# A nanobody against a bacterial DUF1273 protein

A methionine sits near the end of a helix in the target, a bacterial DUF1273 family protein, offering a flexible, nonpolar side chain to a binder. The starting design, a 118-residue nanobody (VHH), lies across this helix and the neighbouring strand.

Target sequence: MTKIIAGTGHRPEKLGGYSNKVFTRLVALCQASLERLQPDQVISGMALGFDQALATAAIELNIPLIAAIPFEGQECKWNHNDQVRYDHLLMCSTRIICVDKMGRYADSNSGYSAVKMQKRNEYMIDNCTKVLALYDGSSGGTGNCIKYAKSQNKPVLNVWNSWVKYKGF

Starting nanobody: EVQLVESGGGVVQPGRSLRLSCAASGFSVSDDYMHWVRQAPGKGLEWIGNINPKGNTSYNPSLKSLVTISRDDSTNTLYLQMNSLRAEDTAIYYCARHIFIAESEFYWGKGTLVTVSS

Predicted starting complex, target first:
């Protein structure tokens, strides 16, 4: 059966910040995880932090990447360097899904909303075979995504313990 | 009929500048994300950058200081300015239209060849 990994994980604020050193460490964790899981495809929500590190790792390992974005222009308010990484990752994606325009996930309101972010998460979970999570237990979007994944009987592998022990990358 | 036609390629000496054009018809270049992409001989596609409907540009970090993307809405034309050209810039250059629908689609031009050679 086709193995499709969807990622859910924290934004940079909960992962040690926005530095390139932190991002490189996140990519290394994601690479190690993907090398062990050997998925046929990866779905990323393309958010700052874990999502983009997972996307980067998939591309570097030549694993097909599906970008599931919550709405056109998700990156518009980010700093310039983050916008550039996002645009580059989208161009390298095998498929780009605009979830707020997709069937039962659609939402005609323009721009950001928490509902769109959660529907993007639900789309990813509905279309995956396993979830790779980077989650510390705190409230927020990652916790909500994992709650949905469990309600849909999707296996979740949380690599938080590896992240905290992996400080020397 | 939707068409993207690149022009401005040719043979150019190292260190020179070159401006490529992408004439669009069947849609407005300001409606969608417009990209420049290149493919060097025997290599895969390399993304150069884009310009979004609001006019904001993004560039491949490895090319950032060497390229500028712009568009002219009145002539419905996308531009790529390249400076300080090097032999490794030899490639077929494509413009591409990215339409954000439920499953996103790219529409490609036929490309224009740039050869950087003495």

All structures and outcomes here are computed predictions, and none comes from an experiment. Residues are numbered sequentially along each chain, without an antibody numbering scheme. Each candidate is made by mutating the template, the best nanobody so far.

## The target's strand and helix

Problem: Binder Tyr59 in CDR2 grazes target Val84, while Ser104 in CDR3 rests against target Ile96 and shares a backbone hydrogen bond with it. Would Tyr59Val with Ser104Ile make the binder better?

Solution: Probably not; it looks far worse, and no reliable pose emerges. A branched isoleucine may crowd the backbone pairing, though either mutation could be responsible.

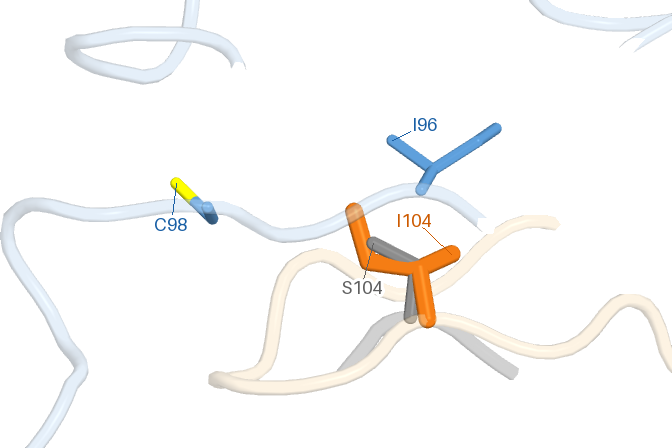
Ser104Ile is shown with the old side chain in gray, the new one in orange, and target Ile96 and Cys98 in blue. The close-ups each come from a single predicted structure, whose polar contacts are dashed; the text follows the consensus of the predictions, so the two can differ.

Problem: Binder Ala102 pairs its backbone with target Cys98 and touches target Lys101 and Met102. Binder Glu103 forms a salt bridge with target Arg95 and lies against target Ile97. Assume Ala102Leu and Glu103Asp are introduced. Is binding predicted to drop?

Solution: Yes, it is predicted to drop sharply. The candidate cannot be placed with confidence. Leucine may be too bulky here, or aspartate too short to reach the arginine.

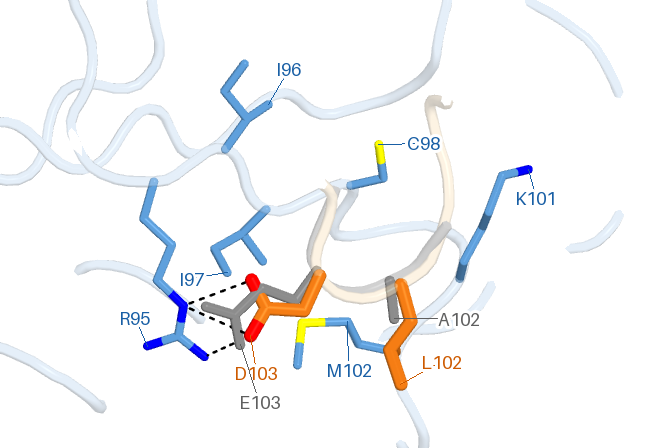
Ala102Leu and Glu103Asp appear with target Arg95, Ile97, Cys98, Lys101 and Met102.

Problem: Binder Ser58 touches target Val84 and hydrogen-bonds to target Asp87, while binder Phe106 leans on target Met91 and Ile96. Does Ser58Met with Phe106Gly raise predicted binding?

Solution: It doesn't; it lowers predicted binding greatly, leaving no dependable pose. Losing a hydroxyl could matter, as could replacing a nonpolar ring with flexible glycine.

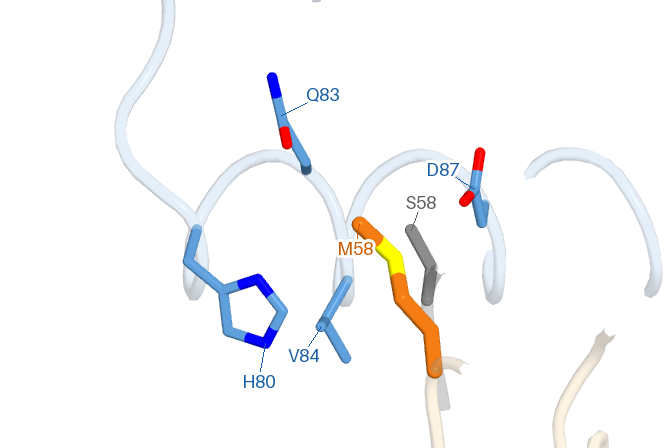
Ser58Met appears with target His80, Gln83, Val84 and Asp87.

Problem: Binder Tyr59 only brushes target Val84, whereas binder Glu103 pairs with target Arg95. How would you characterise the effect of Tyr59Ser with Glu103Lys?

Solution: Unfavourable: modelled binding suffers badly, and the pose is uncertain. Repulsion between the new lysine and the target's arginine is a plausible cause, although Tyr59Ser may contribute.

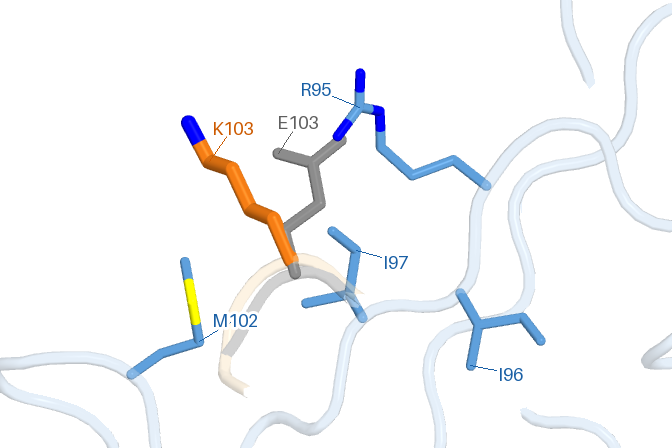
Glu103Lys appears with target Arg95, Ile96, Ile97 and Met102.

## Around target Met91 and Ile96

Problem: Binder Phe106 touches both Met91 on the target's helix and Ile96 on its strand. If the template acquires Phe106Pro, which direction is binding expected to move?

Solution: Upward, most likely, and by a lot. This candidate becomes the template. Pro106 keeps both contacts and adds target Ser93. Binder His98 gains contact with target Met91, binder Trp47 trades that methionine for target Val84, and binder Ser58 leaves the valine. Binder Tyr33 switches its hydrogen bond from target Glu75 to Glu72. Proline's compact, rigid ring probably lets the whole nanobody settle differently.

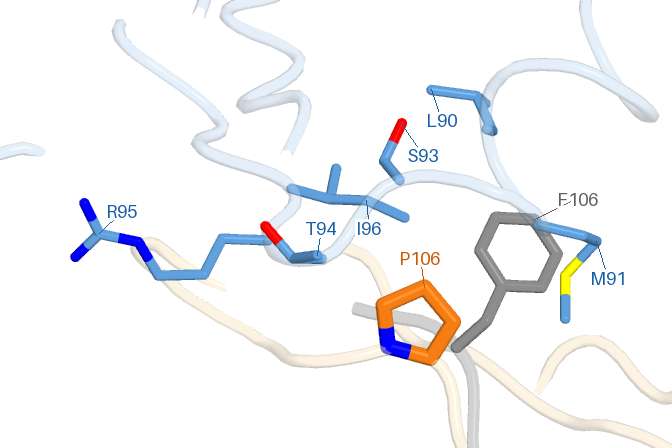
Phe106Pro appears with target Met91, Ser93 and Ile96, with the template overlaid on the candidate's pose.

Problem: Binder His98 now lies against target Met91 and Ile96. Can His98Tyr be regarded as beneficial for engaging the target?

Solution: No, it is predicted to be highly detrimental. Tyrosine keeps both contacts, reaches target Leu90 and hydrogen-bonds to target Asp87, while binder Ala96 meets target Met91. These gains do not explain the result; perhaps the larger ring strains the fit.

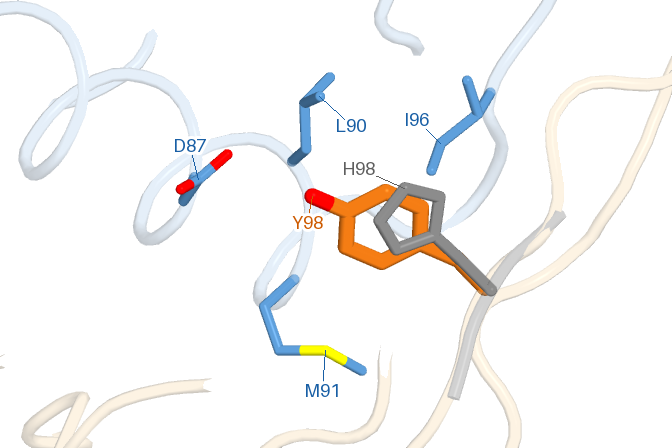
His98Tyr appears with target Asp87, Leu90, Met91 and Ile96.

## Along CDR3

Problem: Binder Ile101 makes only glancing contact with target Cys98 and Lys101. Would Ile101Arg make the binder better?

Solution: Probably not; it looks essentially unchanged, and the template stays. Arginine skims the same residues and target Ile96, suggesting that this side chain lies mostly outside the interface.

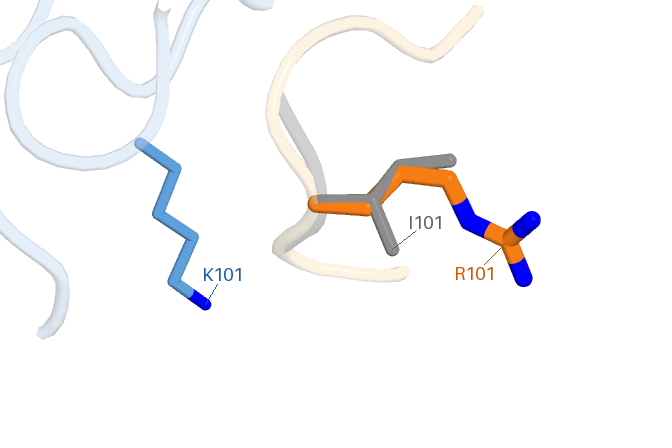
Ile101Arg appears beside target Lys101.

Problem: Binder Phe100 nestles among target Ile69, Glu72, Leu90 and Cys98, with a backbone hydrogen bond to target Lys101. Binder Pro106 touches target Met91, Ser93 and Ile96. Assume Phe100Tyr and Pro106Gln are introduced. Is binding predicted to drop?

Solution: Yes, it is predicted to drop steeply. Tyr100 loses target Leu90. Gln106 hydrogen-bonds to that leucine's backbone and retains target Met91, but gives up Ser93 and Ile96. The hydrogen bond from binder Tyr33 to target Glu72 also goes. Both mutations add polarity to a largely nonpolar patch, so either may be at fault.

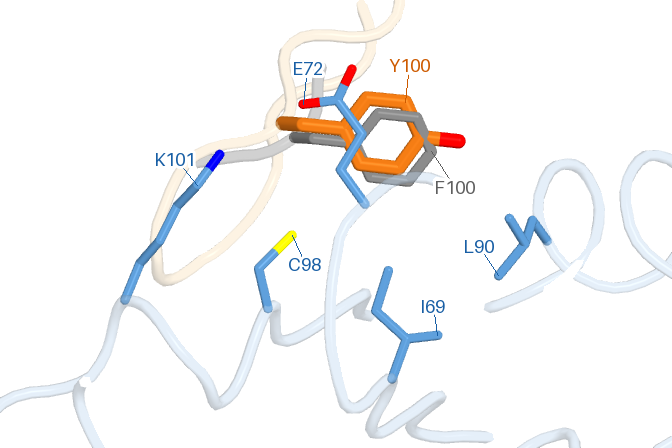
Phe100Tyr appears with target Ile69, Glu72, Leu90, Cys98 and Lys101.

Problem: Binder Glu105 grazes target Thr94 and Arg95, and binder Pro106 sits against target Met91, Ser93 and Ile96. Does Glu105Arg with Pro106Phe raise predicted binding?

Solution: It doesn't; predicted binding falls a long way. Arg105 finds no lasting partner, and Phe106 misses target Ser93. Binder Trp47 returns to target Met91, while binder His98 loses its packing and binder Tyr33 its bond to target Glu72. This partial return to the starting arrangement points to the phenylalanine.

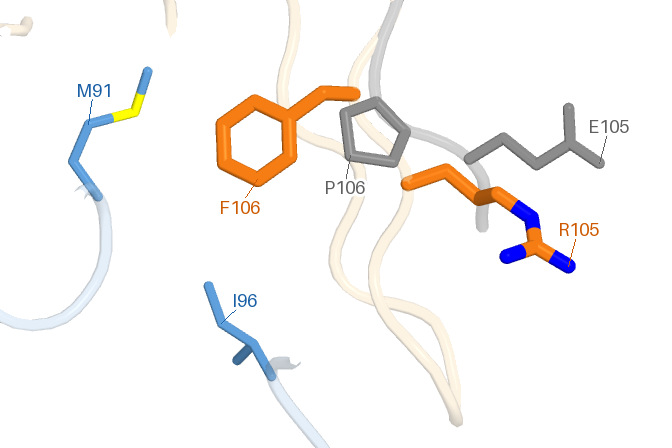
Pro106Phe and Glu105Arg appear with target Met91 and Ile96, with the template overlaid on the candidate's pose.

## CDR2 and the base of CDR3

Problem: In this template, binder Ser58 has no stable target contact, and binder Arg97 hardly reaches target Met91. How would you characterise the effect of Ser58Arg with Arg97Lys?

Solution: Favourable: predicted binding improves, and both mutations enter the template. Arg58 forms salt bridges with target Glu75 and Asp87 and lies along target Gln83, while Lys97 remains peripheral. Binder Phe100 gains target Ile96, and binder Pro61 leaves target Val84. A long, positive side chain between two acids is an appealing explanation, but neither mutation is tested alone.

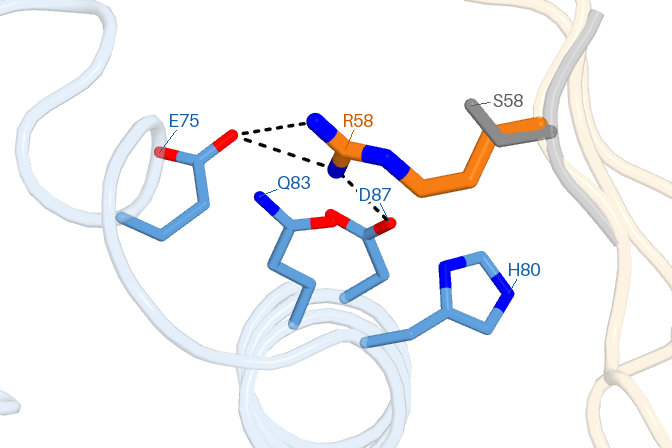
Ser58Arg appears with target Glu75, His80, Gln83 and Asp87.

## CDR3 and the rim of the interface

Problem: Binder Ile101 lightly brushes target Ile96, Cys98 and Lys101. If the template acquires Ile101Glu, which direction is binding expected to move?

Solution: Probably nowhere; predicted binding stays flat, so isoleucine remains. Glutamate makes the same faint contacts, though binder Phe100 slips off target Cys98. Tolerance of either charge suggests that the side chain at binder position 101 matters little.

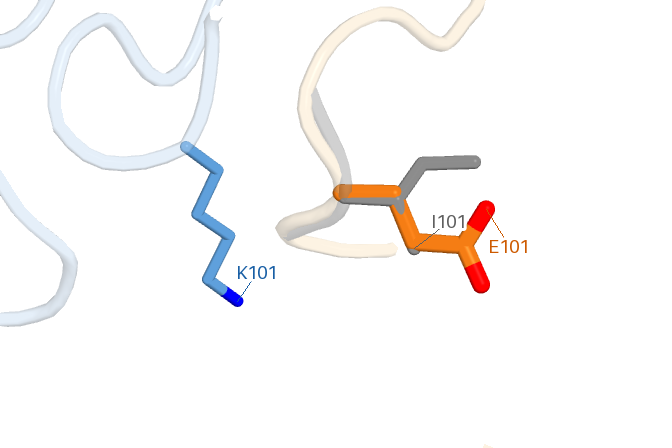
Ile101Glu appears beside target Lys101.

Problem: Binder Phe100 contacts target Ile69, Glu72, Leu90, Ile96 and Cys98, and binder Pro106 contacts target Met91, Ser93 and Ile96. Can Phe100Val with Pro106Ser be regarded as beneficial?

Solution: No, the pair is predicted to be very detrimental, with no trustworthy pose. Valine probably cannot span the surface that phenylalanine covers, and serine lacks proline's rigidity. Their effects cannot be separated here.

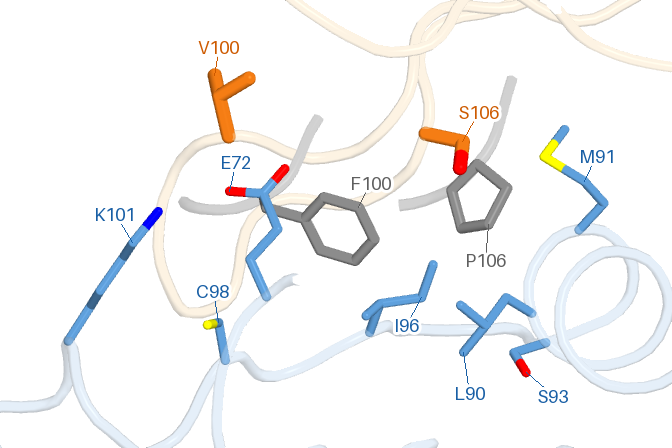
Phe100Val and Pro106Ser appear with target Glu72, Leu90, Met91, Ser93, Ile96 and Cys98.

Problem: Binder Glu103 holds its salt bridge to target Arg95, and binder Pro106 rests on target Met91, Ser93 and Ile96. Would Glu103Leu with Pro106Leu make the binder better?

Solution: Probably not; it looks much worse, and no convincing complex forms in the prediction. One leucine removes a charge pair and the other frees a constrained backbone, either of which could unseat the loop.

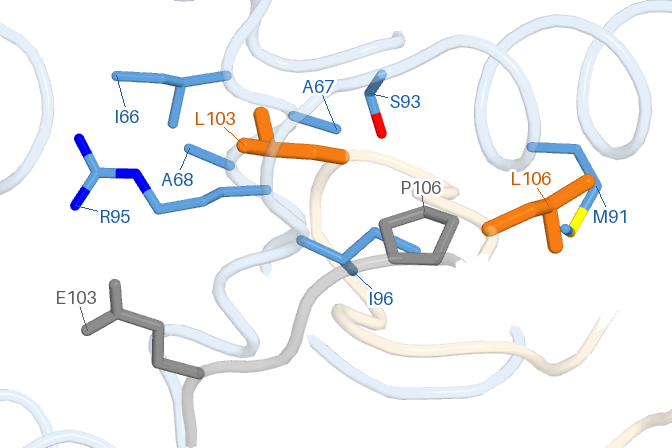
Pro106Leu and Glu103Leu appear with target Met91, Ser93, Arg95 and Ile96, with the candidate overlaid on the template's pose.

Problem: Binder Lys54 in CDR2 has no regular partner, unlike binder Pro106 against target Met91, Ser93 and Ile96. Assume Lys54Glu and Pro106Phe are introduced. Is binding predicted to drop?

Solution: Yes, it is predicted to drop heavily. Glu54 also lacks a partner, while Phe106 exchanges target Ser93 for Leu90. Binder Tyr33 loses target Glu72, and binder Trp47 regains target Met91 as binder His35 leaves it. The bulky ring again seems to shift the nanobody.

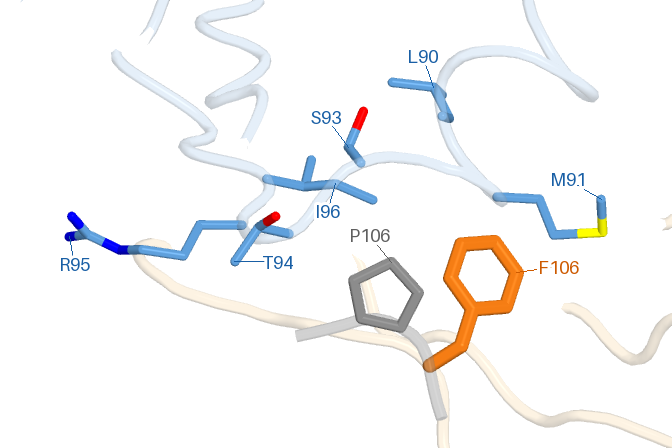
Pro106Phe appears with target Leu90, Met91, Ser93 and Ile96.

Problem: Binder Ile101 skims target Ile96, Cys98 and Lys101, while binder Pro106 meets target Met91, Ser93 and Ile96. Does Ile101Glu with Pro106Phe raise predicted binding?

Solution: It doesn't; predicted binding is far lower. Glu101 gains a backbone hydrogen bond with target Cys98, but Phe106 lacks the contact with target Ser93, and binder Tyr33 again parts from target Glu72. Since Ile101Glu alone is neutral, the loss most likely comes from Pro106Phe.

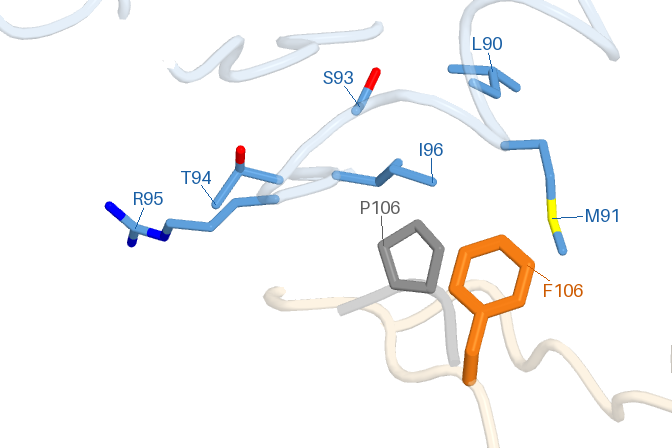
Pro106Phe is shown near target Leu90, Met91, Ser93 and Ile96.

Problem: Binder Ile99 makes no consistent target contact, and binder Glu105 just reaches target Thr94 and Arg95. How would you characterise the effect of Ile99Gly with Glu105Arg?

Solution: Neutral: computed binding is about the same, and neither mutation is kept. Gly99 stays clear of the target and Arg105 merely grazes target Thr94. Both positions appear permissive, which further implicates Pro106Phe in its earlier pairing with Glu105Arg.

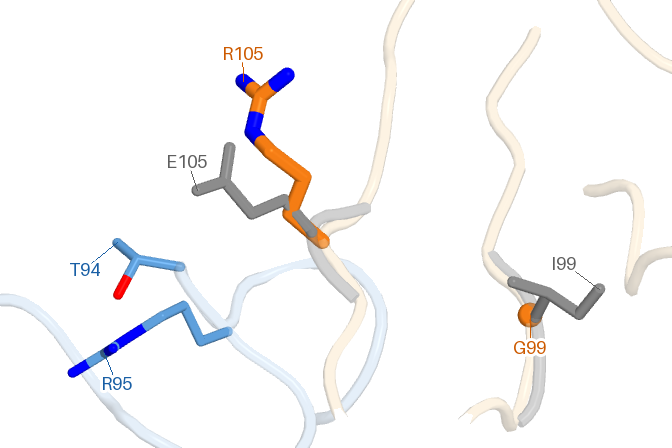
Glu105Arg and Ile99Gly appear with target Thr94 and Arg95.

## CDR2 against the helical surface

Problem: Binder Arg58 bridges target Glu75 and Asp87 and touches target Gln83. If the template acquires Arg58Phe, which direction is binding expected to move?

Solution: Probably nowhere; predicted binding stays level, and arginine remains. Phenylalanine gives up the salt bridges but lies against target His80, Gln83 and Val84. Its packing apparently compensates, so a positive charge does not seem essential here.

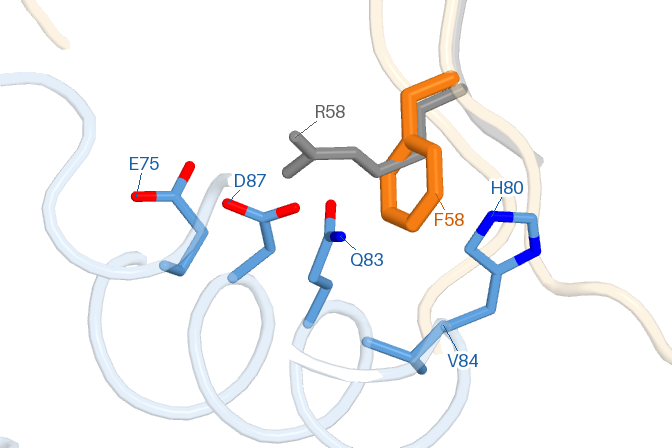
Arg58Phe appears with target Glu75, His80, Gln83, Val84 and Asp87.

## The whole interface

The best design carries Ser58Arg, Arg97Lys and Phe106Pro. It is predicted to bind far better than the starting nanobody, and its interface is modelled with confidence.

Final nanobody: EVQLVESGGGVVQPGRSLRLSCAASGFSVSDDYMHWVRQAPGKGLEWIGNINPKGNTRYNPSLKSLVTISRDDSTNTLYLQMNSLRAEDTAIYYCAKHIFIAESEPYWGKGTLVTVSS

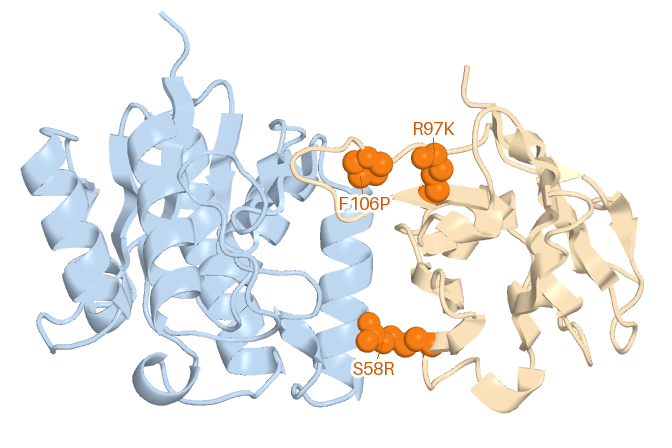
The final complex shows the target in pale blue and the binder in pale orange, with side chains that differ from the start as orange spheres.

The predictions favour a binder that surrounds target Met91, here with His35, His98, Pro106 and Trp108. The clearest preference is for compact, rigid proline at binder position 106. Phenylalanine is far worse there, as is every candidate with glycine, serine, glutamine or leucine, although each of those four carries a second mutation. At binder position 98, histidine is favoured over the larger tyrosine.

Along the strand, the favoured design uses small Ala102 and Ser104 to pair with the backbone of target Cys98 and Ile96, acidic Glu103 to meet target Arg95, and aromatic Phe100 to cover the patch around target Ile69 and Leu90. Enlarging the small residues or replacing the glutamate or phenylalanine looks risky, though that evidence comes from paired mutations.

Toward the helical surface, the predictions favour keeping binder Tyr33 on target Glu72 and binder Trp47 against the helix. Binder position 58 accepts a large side chain offering either salt bridges or aromatic packing. Binder positions 99, 101 and 105 tolerate the changes tried, but offer no predicted gain.